# Nanobody variants against a coil-containing protein

## The starting design

The target is a coil-containing protein, and the binder is a 112-residue nanobody (VHH). None of these designs has been made or assayed, so all structures and effects on binding are computed predictions.

Target sequence: MSKVMKDLAKFNALKLMATQLKHQCSAHDTFCELDGVTEELKDDIDKEISKAVASLEVRAGKLNSKYQGKLVDIVGISQS

Starting nanobody: EVQLVESGGGLVQAGGSLRLSCVASGITISTHEMAWYRQPPGNERDWVATIHGSRTRYADSVKGRFTVSRDNAKNTLYLQMNSLEPEDTATYYCWDSDLYIWGQGTLVTVSS

Predicted complex (target, then binder):
Amino acid sequence: MSKVMKDLAKFNALKLMATQLKHQCSAHDTFCELDGVTEELKDDIDKEISKAVASLEVRAGKLNSKYQGKLVDIVGISQS
Amino acid sequence: EVQLVESGGGLVQAGGSLRLSCVASGITISTHEMAWYRQPPGNERDWVATIHGSRTRYADSVKGRFTVSRDNAKNTLYLQMNSLEPEDTATYYCWDSDLYIWGQGTLVTVSS
């Protein structure tokens, strides 16, 4: 597999995972209307998700910069 | 051409303040999720703050000292940094989470 194809695959995986984690923040808001979910638990979950998203975005952004910002165009990253 | 250009970095004494700017061109950032990251010398980039719409979030290490904001008319992202400490020394980067791009960075040095 060419170096470009390996980098594109890695970028796509990192971005998709970051997107999924952000969607779990939205589900977290809905989940937090359930009985028994404290503000402390909500804060703990938000911190862990935010930390994971940041790590994934840093790695993906470095790959995208290597290709002058063009990887995001190739993947077509409209995620619902 | 899409660019993010940071400015406002420099040398400041501990306890001082700086305001960083990130001017975007070639895109409109008003609806984008934008962030500031920083890279201390010899270390990886660390998340500092995020703004999306009216919502802001901060790393624990900067809460209460730093404020992220945006001026949509100027297409500019800001980071107000107060009560600066030597550990805040880093290159600060503007980040667009919709496009996955960085700016070139602006160096902040905090001396004791």
């Amino acid at each position: 597999m060419s170096k470009v194809m390996k980098d594109l695959a890695k970028f796509n995986a990192l971005k998709l995972m970051a997107t999924q984690l952000k969607h779990q923040c939205s589900a977290h808001d809905t989940f937090c209307e359930l009985d028994g979910v404290t503000e402390e638990l909500k804060d703990d979950i938000d911190k862990e998700i935010s930390k994971a998203v940041a790590s994934l975005e840093v790695r993906a952004g470095k790959l995208n910069s290597k290709y002058q910002g063009k990887l995001v165009d190739i993947v077509g990253i409209s995620q619902s | 051409e899409v660019q993010l250009v940071e400015s406002g970095g420099g040398l400041v004494q501990a306890g001082g303040s700086l305001r960083l700017s990130c001017v975007a061109s070639g895109i409109t950032i008003s609806t984008h999720e934008m962030a500031w990251y920083r890279q201390p010398p010899g270390n990886e980039r660390d998340w500092v703050a995020t703004i999306h719409g009216s919502r802001t979030r901060y790393a624990d290490s900067v809460k209460g000292r730093f404020t992220v904001s945006r001026d949509n008319a100027k297409n500019t992202l800001y980071l107000q940094m107060n009560s600066l400490e030597p550990e805040d020394t880093a290159t600060y980067y503007c980040w667009d989470s919709d496009l996955y791009i960085w700016g070139q960075g602006t160096l902040v040095t905090v001396s004791s």

Numbering is sequential along each chain and follows no antibody scheme. The nanobody sits against a largely helical surface. In its CDR3 loop, Y100 lies against target F11, K15, E57 and A60, while W95 rests on target E57 and G61 and hydrogen-bonds to E57. The backbones of binder L99 and Y100 hydrogen-bond to target N64.

Framework residues Y37, W47 and W102 together cover target A54, V58 and G61. Binder E33, E44 and D60 form salt bridges with target K22, K62 and K47, respectively, although E33 also lies near the like charge of target E57. Binder R57 hydrogen-bonds to target S50.

Every swap is in the nanobody. Each variant is built on and compared with the template, meaning the best design up to that point.

## CDR2 and position 100

H52K leaves predicted binding about the same. Neither histidine nor lysine at this CDR2 position keeps a steady contact with the target, so the added charge has no evident partner. The template retains H52.

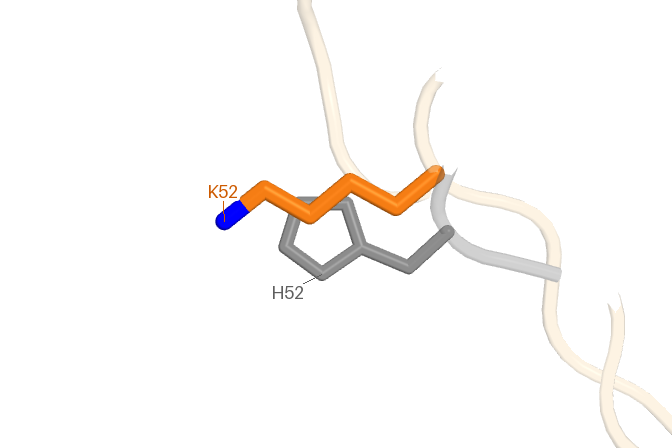
H52K is shown with the old side chain in gray and the new one in orange; target residues, blue in these close-ups, are too distant to appear here. Only one of the repeated predictions is pictured each time, with dashes for its possible hydrogen bonds; a bond that most other predictions lack is treated as absent in the text.

With R57T and Y100H together, predicted affinity decreases. The variant cannot be placed reliably on the target, so its contacts are unknown. Threonine may be too short to replace the hydrogen bond from binder R57 to target S50, and histidine offers a smaller, more polar ring than tyrosine. Either swap could be responsible, and neither is kept.

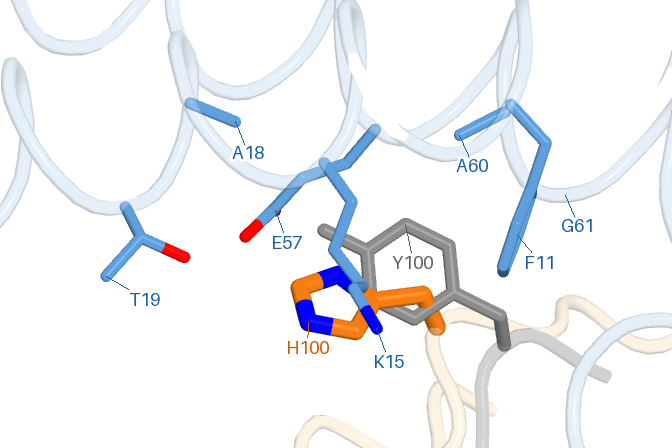
Y100H is shown with target F11, K15, A18, T19, E57, A60 and G61.

Y100N on its own gives weaker predicted binding, again without a dependable pose. Tyrosine spreads a broad ring against target F11, A60 and the side chains of K15 and E57. The small, polar asparagine probably cannot cover that surface, and Y100 stays.

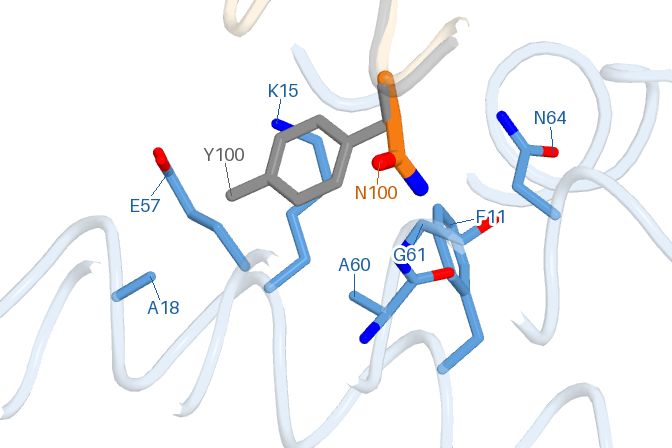
Y100N, overlaid on the earlier design's pose, is shown with target F11, K15, A18, E57, A60, G61 and N64.

## CDR1

T28P comes out ahead in the prediction and enters the template. Neither the old nor the new residue has a lasting contact with the target, so contacts do not explain the gain. Proline restricts backbone motion and might steady the loop in a useful shape.

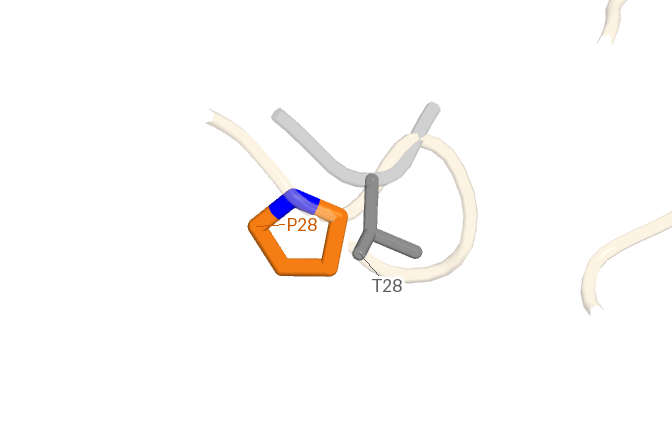
T28P is shown with no target residue near enough to draw.

E33K is predicted to be highly damaging, and its position on the target becomes uncertain. The swap replaces the acidic partner of target K22 with another positive charge. Repulsion from K22 plausibly outweighs any relief from removing an acid near target E57. The template keeps E33.

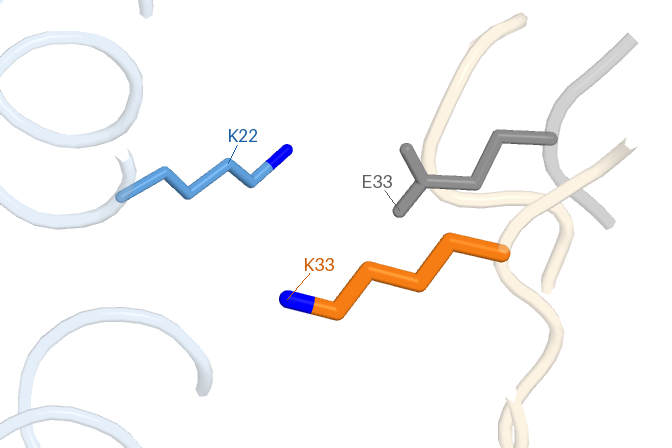
E33K is shown with target K22.

## Contacts around target D73 and K22

L99R increases predicted affinity and is carried forward. Leucine's only steady contact is the backbone hydrogen bond to target N64. Arginine keeps it, and its long, positively charged side chain adds a salt bridge with target D73 and a hydrogen bond to the backbone of G69, in a target loop. These additions probably account for the gain.

Elsewhere, binder W102 now rests against target E57 and hydrogen-bonds to its backbone. Binder Y100 loses its packing against that residue, and E33 loses its salt bridge with target K22.

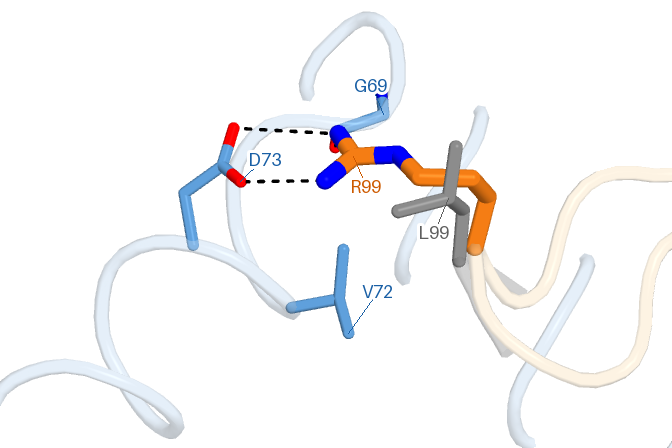
L99R is shown with target G69, V72 and D73.

R99Y sharply weakens predicted binding and leaves no trustworthy pose. Tyrosine is large and can donate a hydrogen bond, but it has no positive charge to pair with target D73. This suggests that bulk alone does not serve here, and R99 remains.

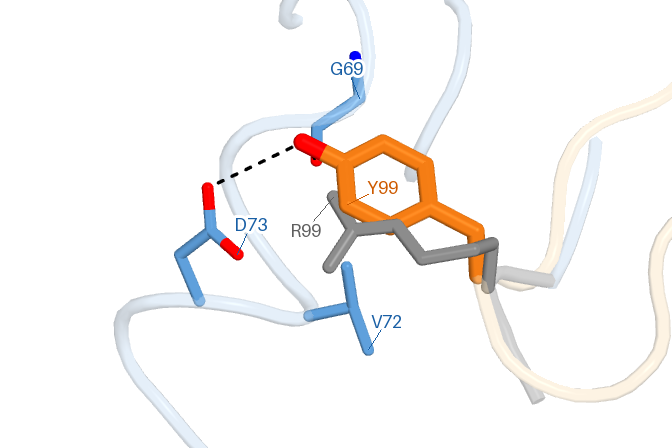
R99Y is shown with target G69, V72 and D73.

S97H comes out behind in the prediction and is dropped. Serine only grazes target K22, and histidine grazes K22 and E57 without forming a firm interaction. Binder E33 regains its salt bridge with K22, Y100 again meets target E57, and binder D60 no longer sits near the like charge of target D43. These changes look favorable and do not explain the decline.

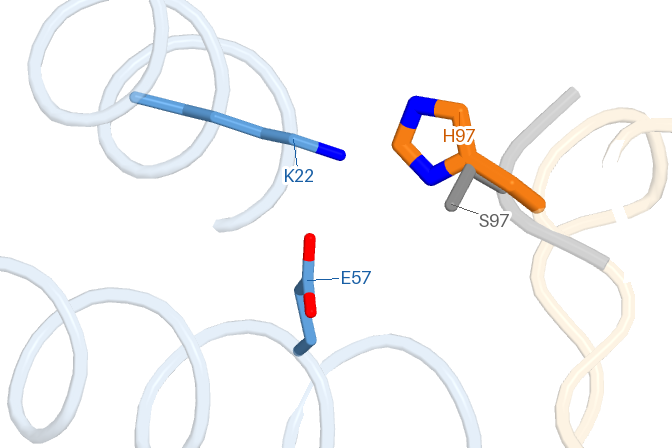
S97H is shown with target K22 and E57.

E33D is expected to hurt binding and is not retained. The template's glutamate now only brushes target K22, whereas the shorter aspartate forms a salt bridge with it. Binder Y37 also gains packing against target V58, and Y100 against target E57 and N64.

However, binder R99 loses its hydrogen bond to target G69, and W102 loses both its hydrogen bond and its packing at target E57. The salt bridge may come at the cost of a poorer fit elsewhere.

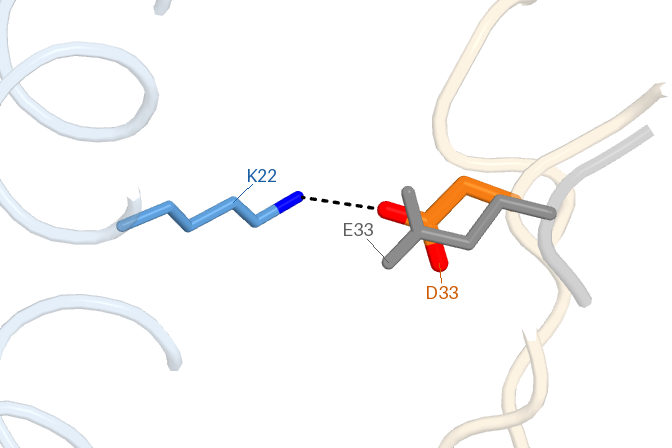
E33D is shown with target K22.

## CDR3 and its surroundings

Combining R99L with Y100F makes predicted binding much weaker, and the pose shifts. Leucine keeps the backbone bond to target N64 but gives up the links to G69 and D73. Phenylalanine preserves tyrosine's contacts and also meets target E57. Binder W102 loses its hold on E57, while E33 returns to target K22 and again lies near E57.

Reversing the earlier arginine swap probably contributes, but the cost of removing the tyrosine hydroxyl cannot be separated out. The template is unchanged.

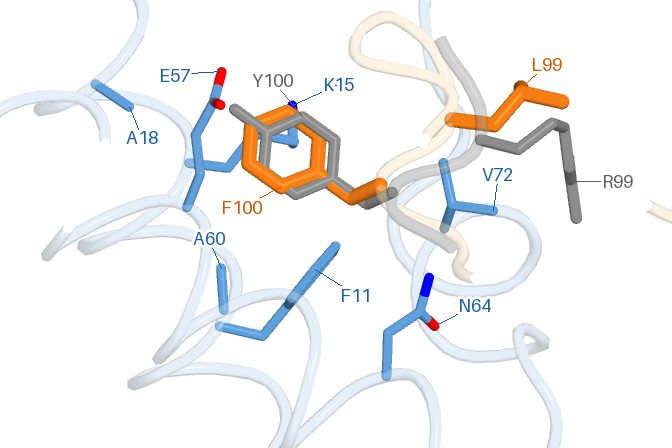
R99L and Y100F are shown with target F11, K15, A18, E57, A60, N64 and V72.

With R99H and Y100L, predicted affinity decreases steeply, and no reliable binding arrangement emerges. Histidine is shorter than arginine and mostly neutral, making it a poor likely partner for target D73. Leucine lacks the flat ring that lies against target F11, K15 and A60. Both losses may matter, and the pair is discarded.

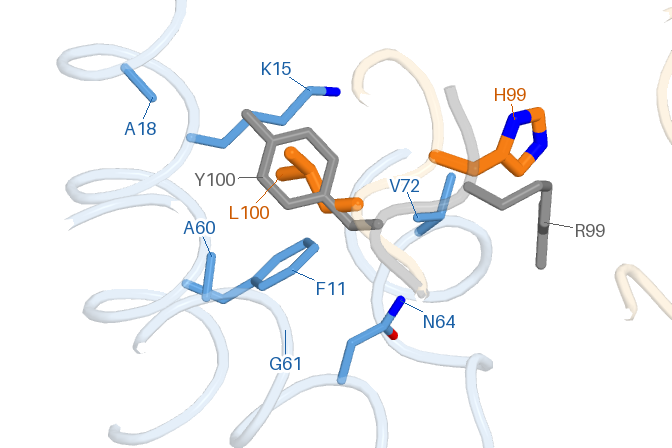
R99H and Y100L are shown with target F11, K15, A18, A60, G61, N64 and V72.

G53E with S97D is predicted to be advantageous, and both swaps join the template. CDR2 position 53 has no steady target contact before or after. At position 97, aspartate turns serine's glancing contact with target K22 into a salt bridge, despite lying near the like charge of target E57. That bridge is a plausible source of the gain, but neither swap is tried alone.

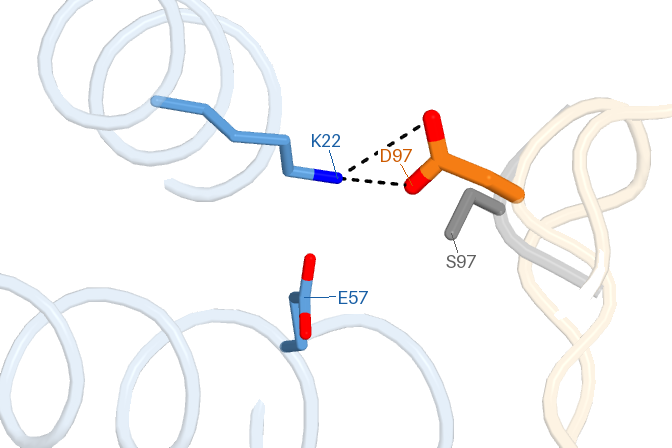
S97D is shown with target K22 and E57.

I101K is predicted to be tolerated, with no clear benefit. Isoleucine lightly touches target N64 and S65, and lysine only skims S65. The position appears peripheral, and the template keeps I101.

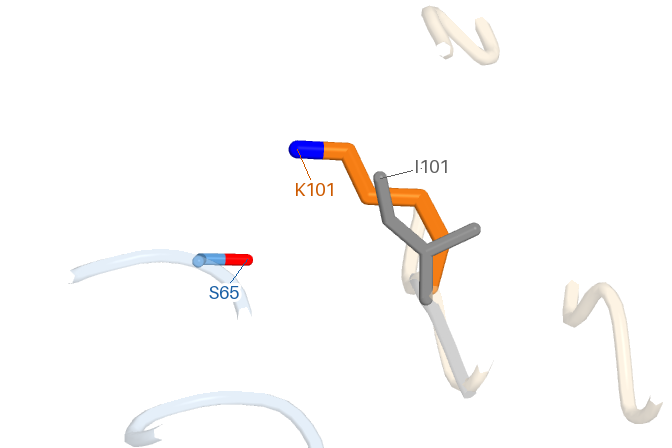
I101K is shown with target S65.

Y100L alone comes out far behind in the prediction and is rejected. Leucine retains the backbone bond to target N64 and still meets F11 and K15, but no longer packs against A60. Hydrophobic character alone thus seems insufficient, and the patch probably needs the breadth and reach of tyrosine.

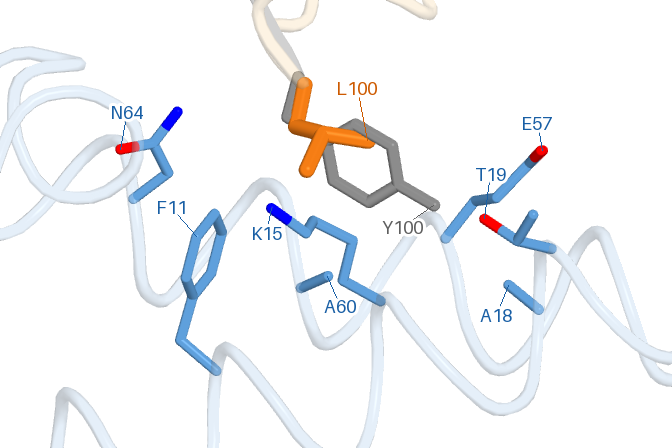
Y100L is shown with target F11, K15, A18, T19, E57, A60 and N64.

D97W together with R99L is expected to hurt binding severely, and the complex has no well-defined pose. The swaps remove the charges that pair with target K22 and D73, and tryptophan may also crowd the space near K22. Their individual shares are unknown, and neither is adopted.

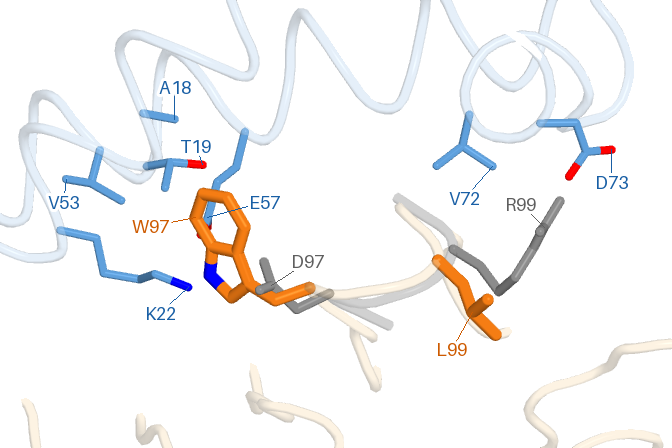
D97W and R99L are shown with target A18, T19, K22, V53, E57, V72 and D73.

For D98Q with Y100L, predicted binding is far weaker. Position 98 makes only marginal contact with target V72 as either aspartate or glutamine. Leucine again loses target A60, and binder W95 loses its packing against target G61. Since Y100L alone causes a large predicted loss, this variant says little about D98Q. The template keeps D98 and Y100.

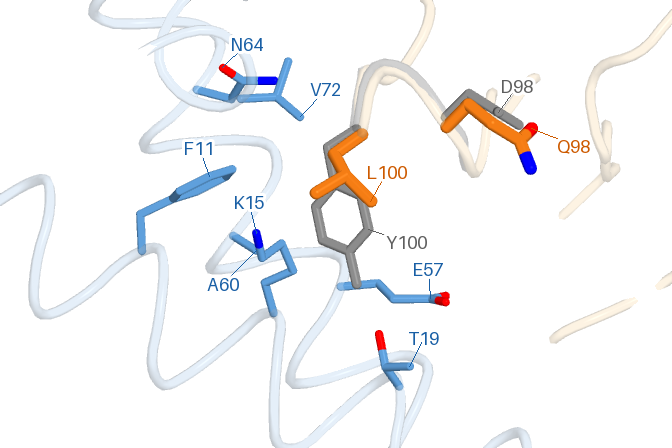
D98Q and Y100L are shown with target F11, K15, T19, E57, A60, N64 and V72.

## The resulting design

The best design carries T28P, G53E, S97D and L99R. It comes out far ahead of the starting nanobody in the prediction, and its interface is modelled with confidence.

Final nanobody: EVQLVESGGGLVQAGGSLRLSCVASGIPISTHEMAWYRQPPGNERDWVATIHESRTRYADSVKGRFTVSRDNAKNTLYLQMNSLEPEDTATYYCWDDDRYIWGQGTLVTVSS

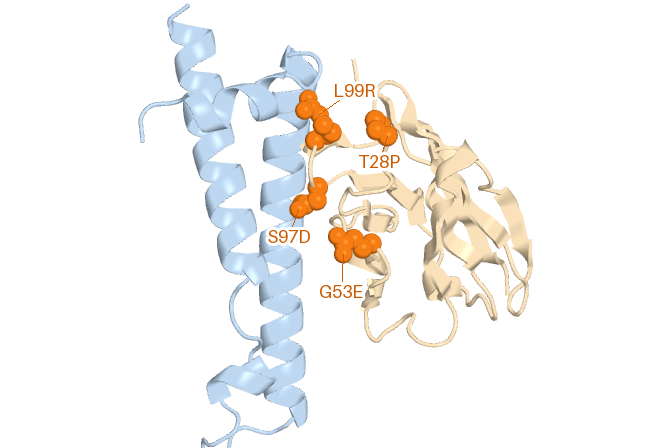
The final complex is shown with the target in pale blue, the binder in pale orange and the side chains that differ from the start as orange spheres.

## What this target wants from a binder

The predictions favor a CDR3 that combines an aromatic anchor with matched charges. Binder position 100 is best served by tyrosine, covering target F11, K15 and A60. Position 99 favors arginine, which reaches target D73 and the backbone of G69, and the backbones at both positions hydrogen-bond to target N64. Aspartate at position 97 pairs with target K22, although its predicted benefit is seen only alongside G53E. Proline at position 28 is favored without any steady target contact.

Binder Y37, R45, W95 and W102 together cover target A54, E57, V58 and G61, with Y37 and W102 also hydrogen-bonding to E57. They are never swapped, so their importance is inferred from the modelled contacts alone.

The predictions disfavor smaller, non-aromatic residues at binder position 100, loss of arginine at 99, histidine at 97, and either lysine or aspartate in place of E33. A new salt bridge does not guarantee stronger predicted binding, particularly when R99 and W102 lose contacts along with it.